# Side-Chain Chemistry at a Nanobody Interface with Cytochrome c Oxidase Assembly Factor 6

The target, an arthropod cytochrome c oxidase assembly factor 6, poses a mixed chemical problem. Its binding site, mostly helical, sets aromatic residues among positive charges, with an occasional acid between them. A binder must therefore cover greasy surface while placing its own charges with care. The binder here is a nanobody, numbered sequentially along its chain. The binding effects and structures described below are computed predictions; none has been measured.

Target sequence (possibly one domain of the protein): MSFPDKEKRQKCWDSRDRYWECLDKSGDQIEKCVEVRTLYETTCPSQWVKHFDRKREYLKFKERINEGYEPLDEKKNTKS

Starting nanobody: EVQLVESGGGLVQAGGSLRLSCVASGIPIEVNFMAWYRQPPGNERDWVATIDGGETNYADSVKGRFTVSRDNAKNTLYLQMNSLEPEDTATYYCWDLDYDIWGQGTLVTVSS

Computed backbone of the complex, before any changes:
């Protein structure tokens, strides 16, 4: 009964993904991602937002440890 | 592969205790948002407890009687259930938010 149905869960994950994509494309410039952040915060339960924010930082930390040789801002497999 | 497997259920007298286990494979549970749910016979799944990092939360009906914890070395989530009541009779499931997966469940029957 307290478990969000599949539609609500999917909308939450979609909004998280859009926010994470915005951060990835802008190089973590939060100020450029305010609209998608607002949707994400209003679409997901607050406890899930807190978790996903921490999870993204954890994943970025793991990526940095695994890279070894380059500064963080040049390591991504994008336009470099 | 990510997999959750519950165990530790069984038949217990009212007032007794059980400890349920949820063994996670393929992910470290330290960073995951995980929860215990239960489904009483003929009813819907109800939330029991949540663990996210070091933070825990409980349904009012189990506060003070149930404790969720984890053992990072065994990658296992636990639910310690004390002062069990017949109303606690249910199949207990663990759930992981990040992968949206459930275990198969473990049956707990509390007799008076």
């Amino acid at each position: 009964m307290s478990f969000p149905d599949k539609e609500k869960r999917q909308k939450c994950w979609d909004s998280r993904d859009r926010y994470w994509e915005c951060l990835d494309k802008s190089g973590d410039q939060i100020e450029k991602c305010v609209e998608v952040r607002t949707l994400y915060e209003t679409t997901c339960p607050s406890q899930w937002v807190k978790h996903f924010d921490r999870k993204r930082e954890y994943l970025k930390f793991k990526e940095r440890i695994n890279e070894g040789y380059e500064p963080l801002d040049e390591k991504k497999n994008t336009k470099s | 592969e990510v997999q959750l497997v519950e165990s530790g259920g069984g038949l217990v007298q009212a007032g007794g205790s059980l400890r349920l286990s949820c063994v996670a494979s393929g992910i470290p549970i330290e960073v995951n948002f995980m929860a215990w749910y239960r489904q009483p016979p003929g009813n819907e799944r109800d939330w029991v407890a949540t663990i996210d990092g070091g933070e825990t939360n409980y349904a009012d009906s189990v506060k003070g009687r149930f404790t969720v914890s984890r053992d990072n070395a065994k990658n296992t989530l636990y639910l310690q259930m004390n002062s069990l009541e017949p109303e606690d009779t249910a199949t207990y499931y663990c759930w992981d938010l990040d992968y949206d997966i459930w275990g198969q469940g473990t049956l707990v029957t509390v007799s008076s």

In the starting model, CDR1 residue F33 packs on the target's Q47, W48 and H51. In CDR3, W95 covers F3 and W48, while L97 sits against W13, W48 and F52. Acidic D52, E55, D98 and D100 pair with the target's R54, K50, K55 and R9 respectively. Each round changes the working design, the best found so far, and its mutations are carried forward only if binding is predicted to improve.

## 1. F33Y and D100R

Relative to the working design, F33Y with D100R is predicted to bind worse, so neither is kept. In CDR1, Y33 still packs on the target's W48 and H51 but loses Q47. In CDR3, D100 gives up its salt bridge with R9; R100 still packs on W13 but lies close to R16. Repulsion between like charges may contribute, though the pair leaves the two effects entangled.

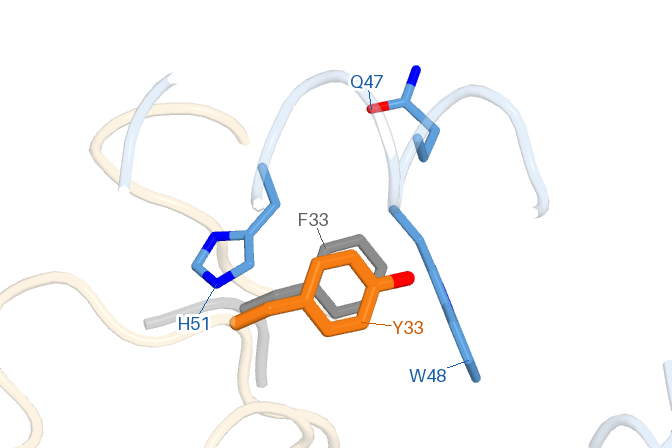
Close-up of F33Y, with the old side chain in gray, the new one in orange and the target's Q47, W48 and H51 in blue. Dashes in these pictures mark polar contacts in a single prediction; some don't hold up in repeat predictions, and the text doesn't count them.

## 2. D100R

Following D100R alone, predicted binding to the target is reduced, and the working design stands. The same CDR3 exchange appears: the salt bridge with the target's R9 goes, contact with W13 stays, and R100 sits near R16. F33, though unmutated, also loses Q47. Swapping an attraction for a repulsion plausibly accounts for the loss, and this mutation suffices for it without F33Y.

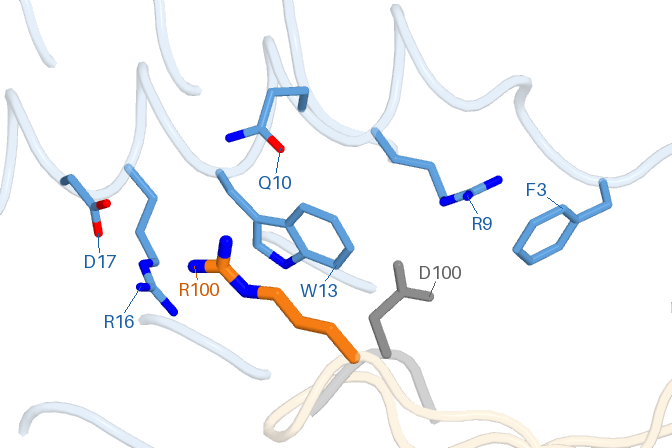
Close-up of D100R beside the target's R9, W13, R16 and D17.

## 3. W95T and L97P

Basically, W95T with L97P pushes predicted binding sharply downward, and both are dropped. These CDR3 residues start out packed on the target's aromatic surface, W95 on F3 and W48, L97 on W13, W48 and F52. The model finds no reliable placement for the double mutant, so its new contacts cannot be read. Threonine is much smaller than tryptophan and has no aromatic ring, which probably leaves nonpolar surface uncovered.

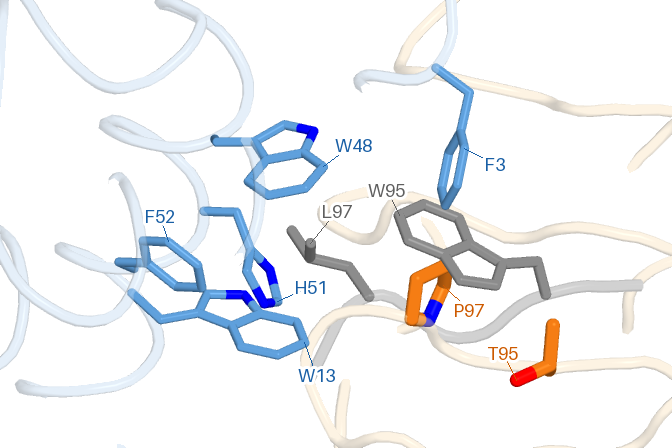
Close-up of W95T and L97P near the target's F3, W13, W48 and F52.

## 4. N32I and L97Y

Once N32I and L97Y are made, the predicted interaction with the target is severely undermined, and the working design is unchanged. CDR1 residue N32 had hydrogen-bonded to the target's K55, and L97 had packed on W13, W48 and F52. No trustworthy pose emerges to show what replaces them. Isoleucine's side chain cannot hydrogen-bond, and tyrosine is bulkier than leucine; either change could be to blame.

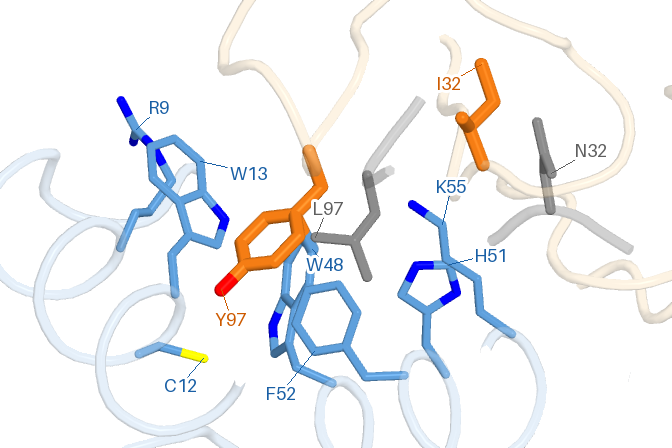
Close-up of N32I and L97Y near the target's W13, W48, F52 and K55.

## 5. P28N and F33I

Our model suggests that P28N with F33I hinders recognition of the target, so the working design keeps P28 and F33. In CDR1, P28 had no steady contact, and N28 only grazes the target's Y58. I33 keeps H51 but loses Q47 and W48, consistent with the loss of an aromatic ring. Elsewhere, W95 gains W13, while D52 loses its hydrogen bond and packing at H51 and E55 its salt bridge with K50.

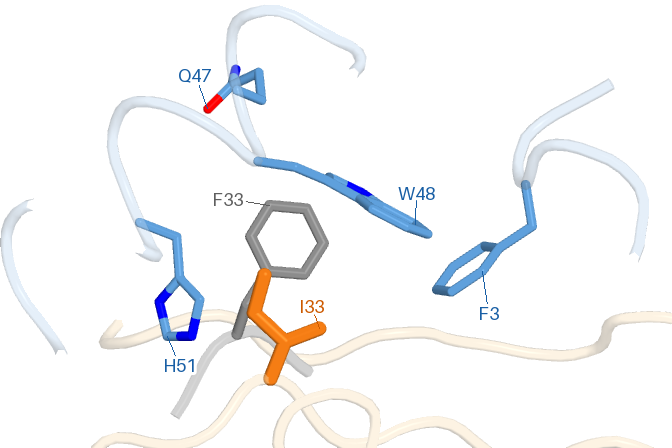
Close-up of F33I with the target's Q47, W48 and H51.

## 6. E55Q and W95F

The variant with E55Q and W95F is likely to bind the target less avidly than the working design, which remains in place. In CDR2, Q55 is neutral and loses the salt bridge with the target's K50. In CDR3, F95 still packs on F3 but no longer on W48. Phenylalanine's smaller aromatic surface may explain that lost contact, but the pair does not show which mutation matters more.

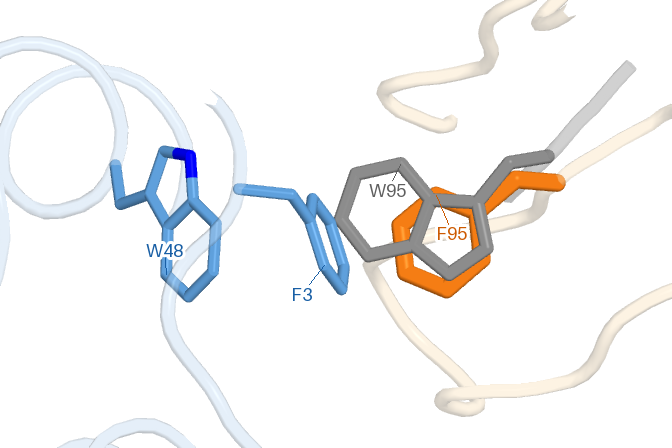
Close-up of W95F with the target's F3 and W48.

## 7. D52H and D98Y

Relative to the working design, D52H with D98Y is predicted to bind far worse, and neither goes forward. D52 in CDR2 and D98 in CDR3 both hydrogen-bond to and pack on the target's H51; D52 also pairs with R54, and D98 with K55. The mutant's pose is too uncertain to show new contacts. Removing two negative charges from a basic patch is a likely cause, without revealing either one's share.

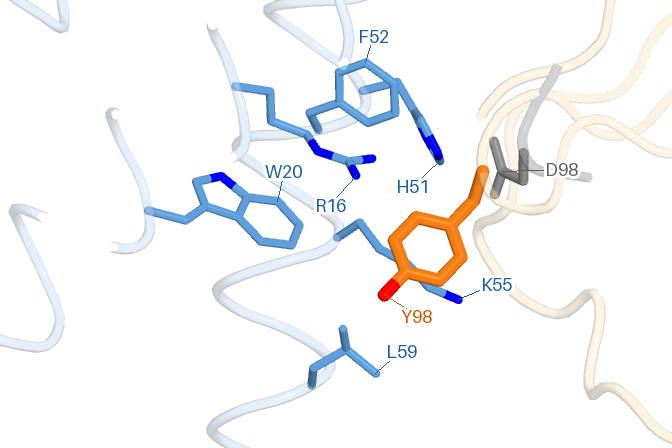
Close-up of D98Y near the target's H51, F52 and K55.

## 8. V31Q and N32D

Following V31Q and N32D, predicted binding to the target is enhanced, and both CDR1 mutations enter the working design. Q31 keeps V31's packing on the target's Y58 and adds K55. D32 replaces N32's hydrogen bond to K55 with a salt bridge. An acid facing a lysine is a sensible source of the gain, although Q31 may contribute too.

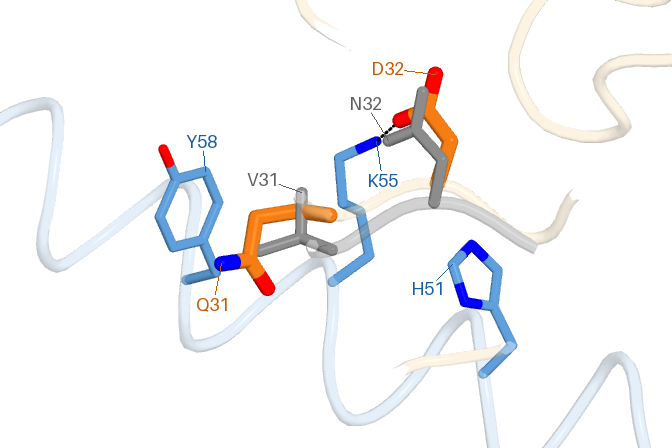
Close-up of V31Q and N32D with the target's K55 and Y58.

## 9. F33Y and D98E

Basically, F33Y with D98E pushes predicted binding downward, so the working design retains F33 and D98. Y33 again loses the target's Q47 while keeping W48 and H51. E98 preserves the hydrogen bond and packing at H51, but only packs on K55 where D98 formed a salt bridge. Q31 also loses K55. Glutamate has the same charge but a longer side chain, which may fit this spot less well.

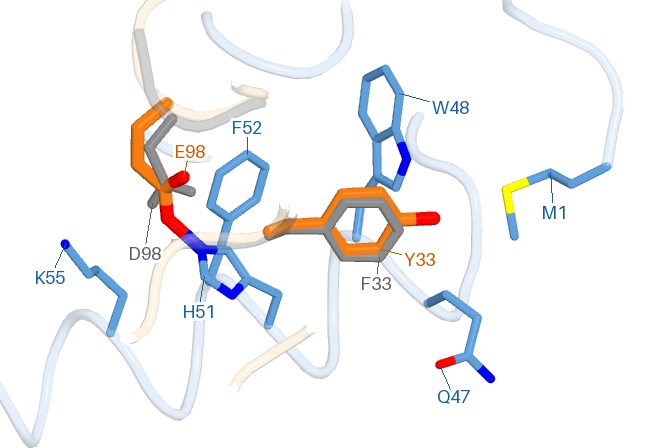
Close-up of F33Y and D98E near the target's Q47, W48, H51 and K55.

## 10. D100R

Once D100R is made in the improved background, the predicted interaction with the target is undermined, and D100 stays. R100 now forms a salt bridge with the target's D17 while packing on W13, but it loses D100's partner R9 and sits near R16. F33, W47 and T50 gain contact with F3, whereas W102 loses it. The nearby like charge may offset the new attraction; the contact changes alone do not settle the matter.

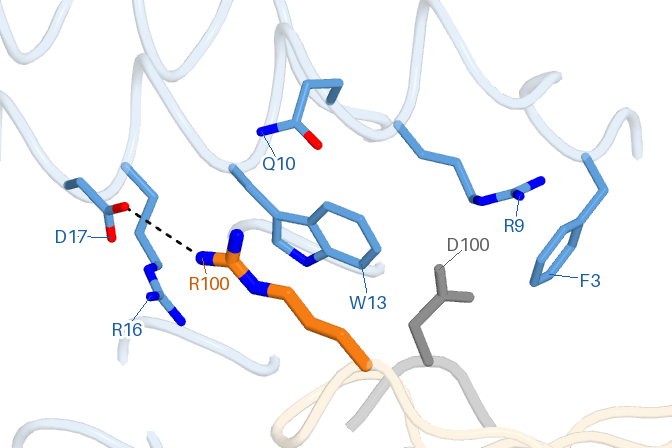
Close-up of D100R beside the target's R9, W13, R16 and D17, in the background carrying Q31 and D32.

## 11. F33D and L97M

Our model suggests that F33D with L97M greatly hinders recognition of the target, and the working design is unaltered. F33 had covered the target's Q47, W48 and H51, and L97 had covered W13, W48 and F52. The variant has no dependable pose. A charged aspartate is a poor substitute for phenylalanine against aromatic surface, a probable factor, but the effect of L97M remains unseparated.

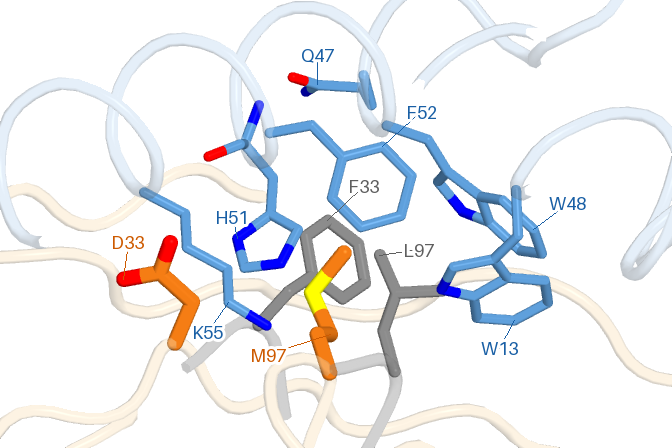
Close-up of F33D and L97M near the target's W13, W48, H51 and F52.

## 12. T50Y and D100R

The variant with T50Y and D100R is likely to bind the target more avidly than the working design, and it takes over that role. In CDR2, T50 had no steady contact; Y50 packs on the target's F3 and Q47. R100 again pairs with D17 near R16, giving up R9. F33 and W47 gain F3, while W95 exchanges F3 for R9 and W102 loses F3. Since D100R alone fell short in this background, Y50's added aromatic surface probably tips the balance.

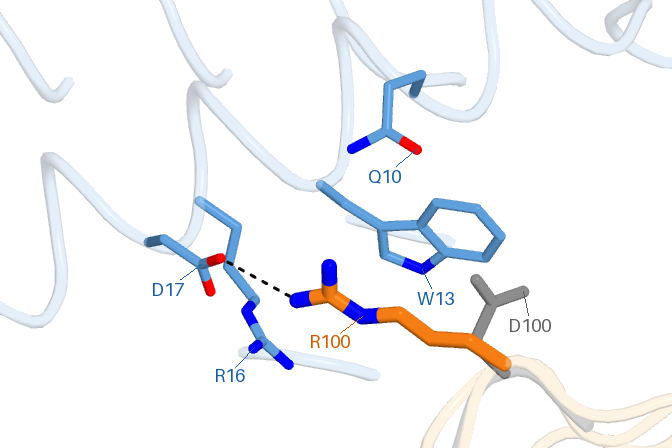
Close-up of D100R with the target's W13, R16 and D17, the old binder laid onto the new pose.

## 13. E55N

Relative to the working design, E55N is predicted to bind better, and N55 is carried forward. In CDR2, E55's salt bridge with the target's K50 disappears, leaving N55 with only a slight contact to Q47. The contacts do not explain the improvement. They do suggest that this salt bridge is dispensable here.

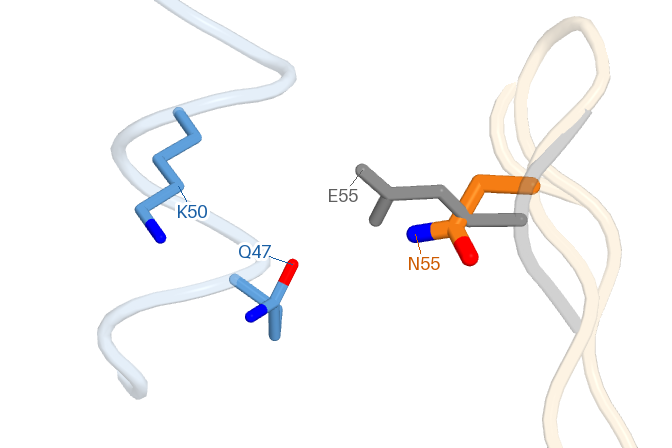
Close-up of E55N with the target's Q47 and K50.

## 14. R100Q

Following R100Q, predicted binding to the target is greatly reduced, so R100 stays. Q100 still packs on the target's W13 and no longer places a like charge near R16, but it loses the salt bridge with D17. W95 gains F3, while the hydrogen bond from L97's backbone to W13 disappears. Neutral glutamine cannot replace arginine's charge pairing, which may account for part of the drop.

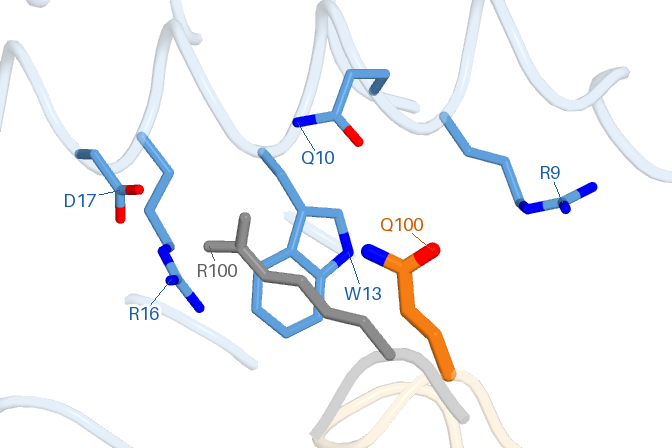
Close-up of R100Q with the target's W13, R16 and D17.

## 15. D32N and R100D

Basically, D32N with R100D pushes predicted binding downward, and the working design keeps D32 and R100. N32 has a hydrogen bond to the target's K55 instead of a salt bridge; D100 regains R9 but loses D17. The pose also shifts: F33, W47 and Y50 leave F3, W95 and W102 reach it, and W47 meets M1. Weaker charge pairing at K55 is one plausible cause, though the shift blurs any single explanation.

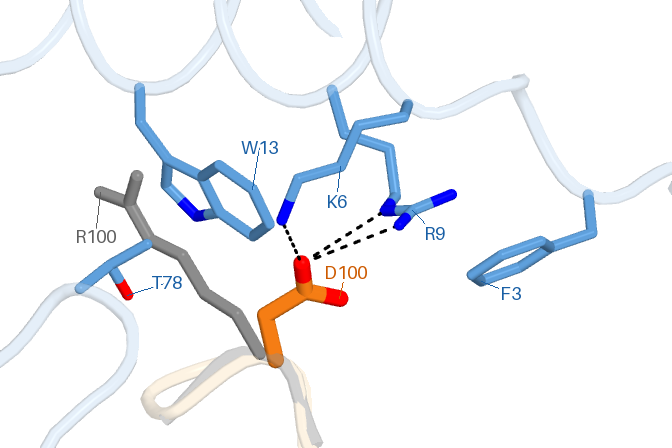
Close-up of R100D near the target's F3, R9 and W13, the old binder laid onto the new pose.

## 16. F33S and L97I

Once F33S and L97I are made, the predicted interaction with the target is severely undermined, and neither is adopted. F33 had packed on the target's F3, W48 and H51; L97 had packed on W13, W48 and F52, with a backbone hydrogen bond to W13. The new pose is too unsure to interpret. Serine is small and polar, so lost aromatic cover is a reasonable suspect, while L97I's share is unknown.

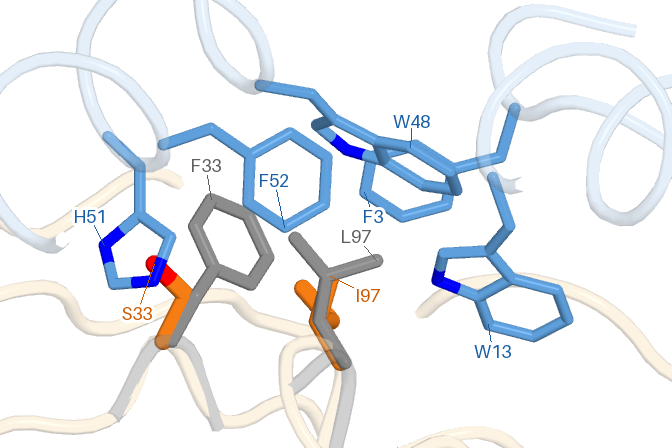
Close-up of F33S and L97I near the target's F3, W13, W48 and F52, the variant laid onto the earlier design's pose.

## 17. F33L and D98Q

Our model suggests that F33L with D98Q strongly hinders recognition of the target, so the working design again stands. F33 had covered F3, W48 and H51; D98 had contacted H51 and formed a salt bridge with K55. No replacement contacts can be assigned with confidence. Leucine lacks an aromatic ring and glutamine lacks a negative charge, so both losses may matter.

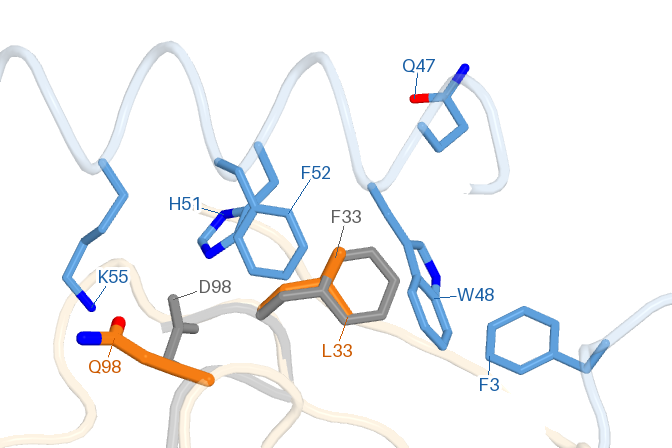
Close-up of F33L and D98Q near the target's F3, W48, H51 and K55, the variant laid onto the earlier design's pose.

## The best design and what the target wants

The best design is the one reached with E55N. It carries V31Q, N32D, T50Y, E55N and D100R, and is predicted to bind far better than the starting nanobody.

Final nanobody: EVQLVESGGGLVQAGGSLRLSCVASGIPIEQDFMAWYRQPPGNERDWVAYIDGGNTNYADSVKGRFTVSRDNAKNTLYLQMNSLEPEDTATYYCWDLDYRIWGQGTLVTVSS

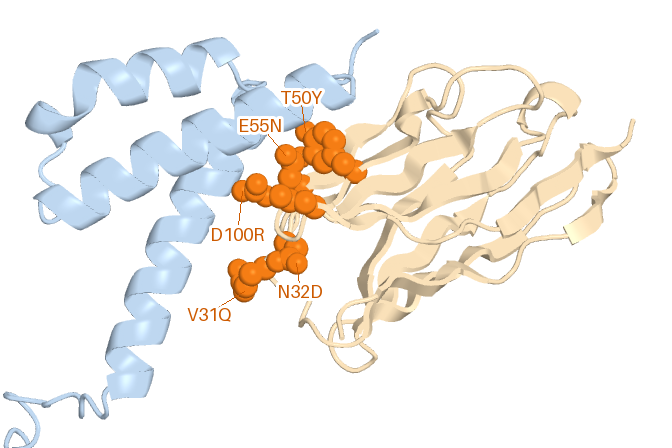
The whole final complex, with the target in pale blue, the binder in pale orange and the side chains that differ from the start as orange spheres.

The predictions favor a binder that meets this target with a nonpolar core and well-placed charges. At position 33, phenylalanine covers the target's W48 and H51; every replacement tried falls short, though always alongside another mutation. Leucine at 97 serves the surface formed by W13, W48 and F52, and its substitutes also fail only in pairs. Tryptophan at 95 appears useful for its broad aromatic surface, with the same reservation. Tyrosine at 50 adds contact with F3 and appears to make R100 worthwhile.

Around the basic patch, acids are favored at 32, facing K55; at 52, facing H51 and R54; and at 98, facing H51 and K55. At 98, aspartate looks preferable to the longer glutamate, but no mutation at these three positions was tested alone. Position 55 does not need its acid: asparagine is predicted to do better, for reasons the contacts leave open.

Position 100 depends on its surroundings. Arginine is unfavorable without Y50, yet in the later design replacing it with glutamine is strongly unfavorable. The predictions therefore advise against stripping aromatic or nonpolar cover from 33, 95 and 97, against removing the acids at 52 and 98, and against judging a charge at 100 apart from its neighbors.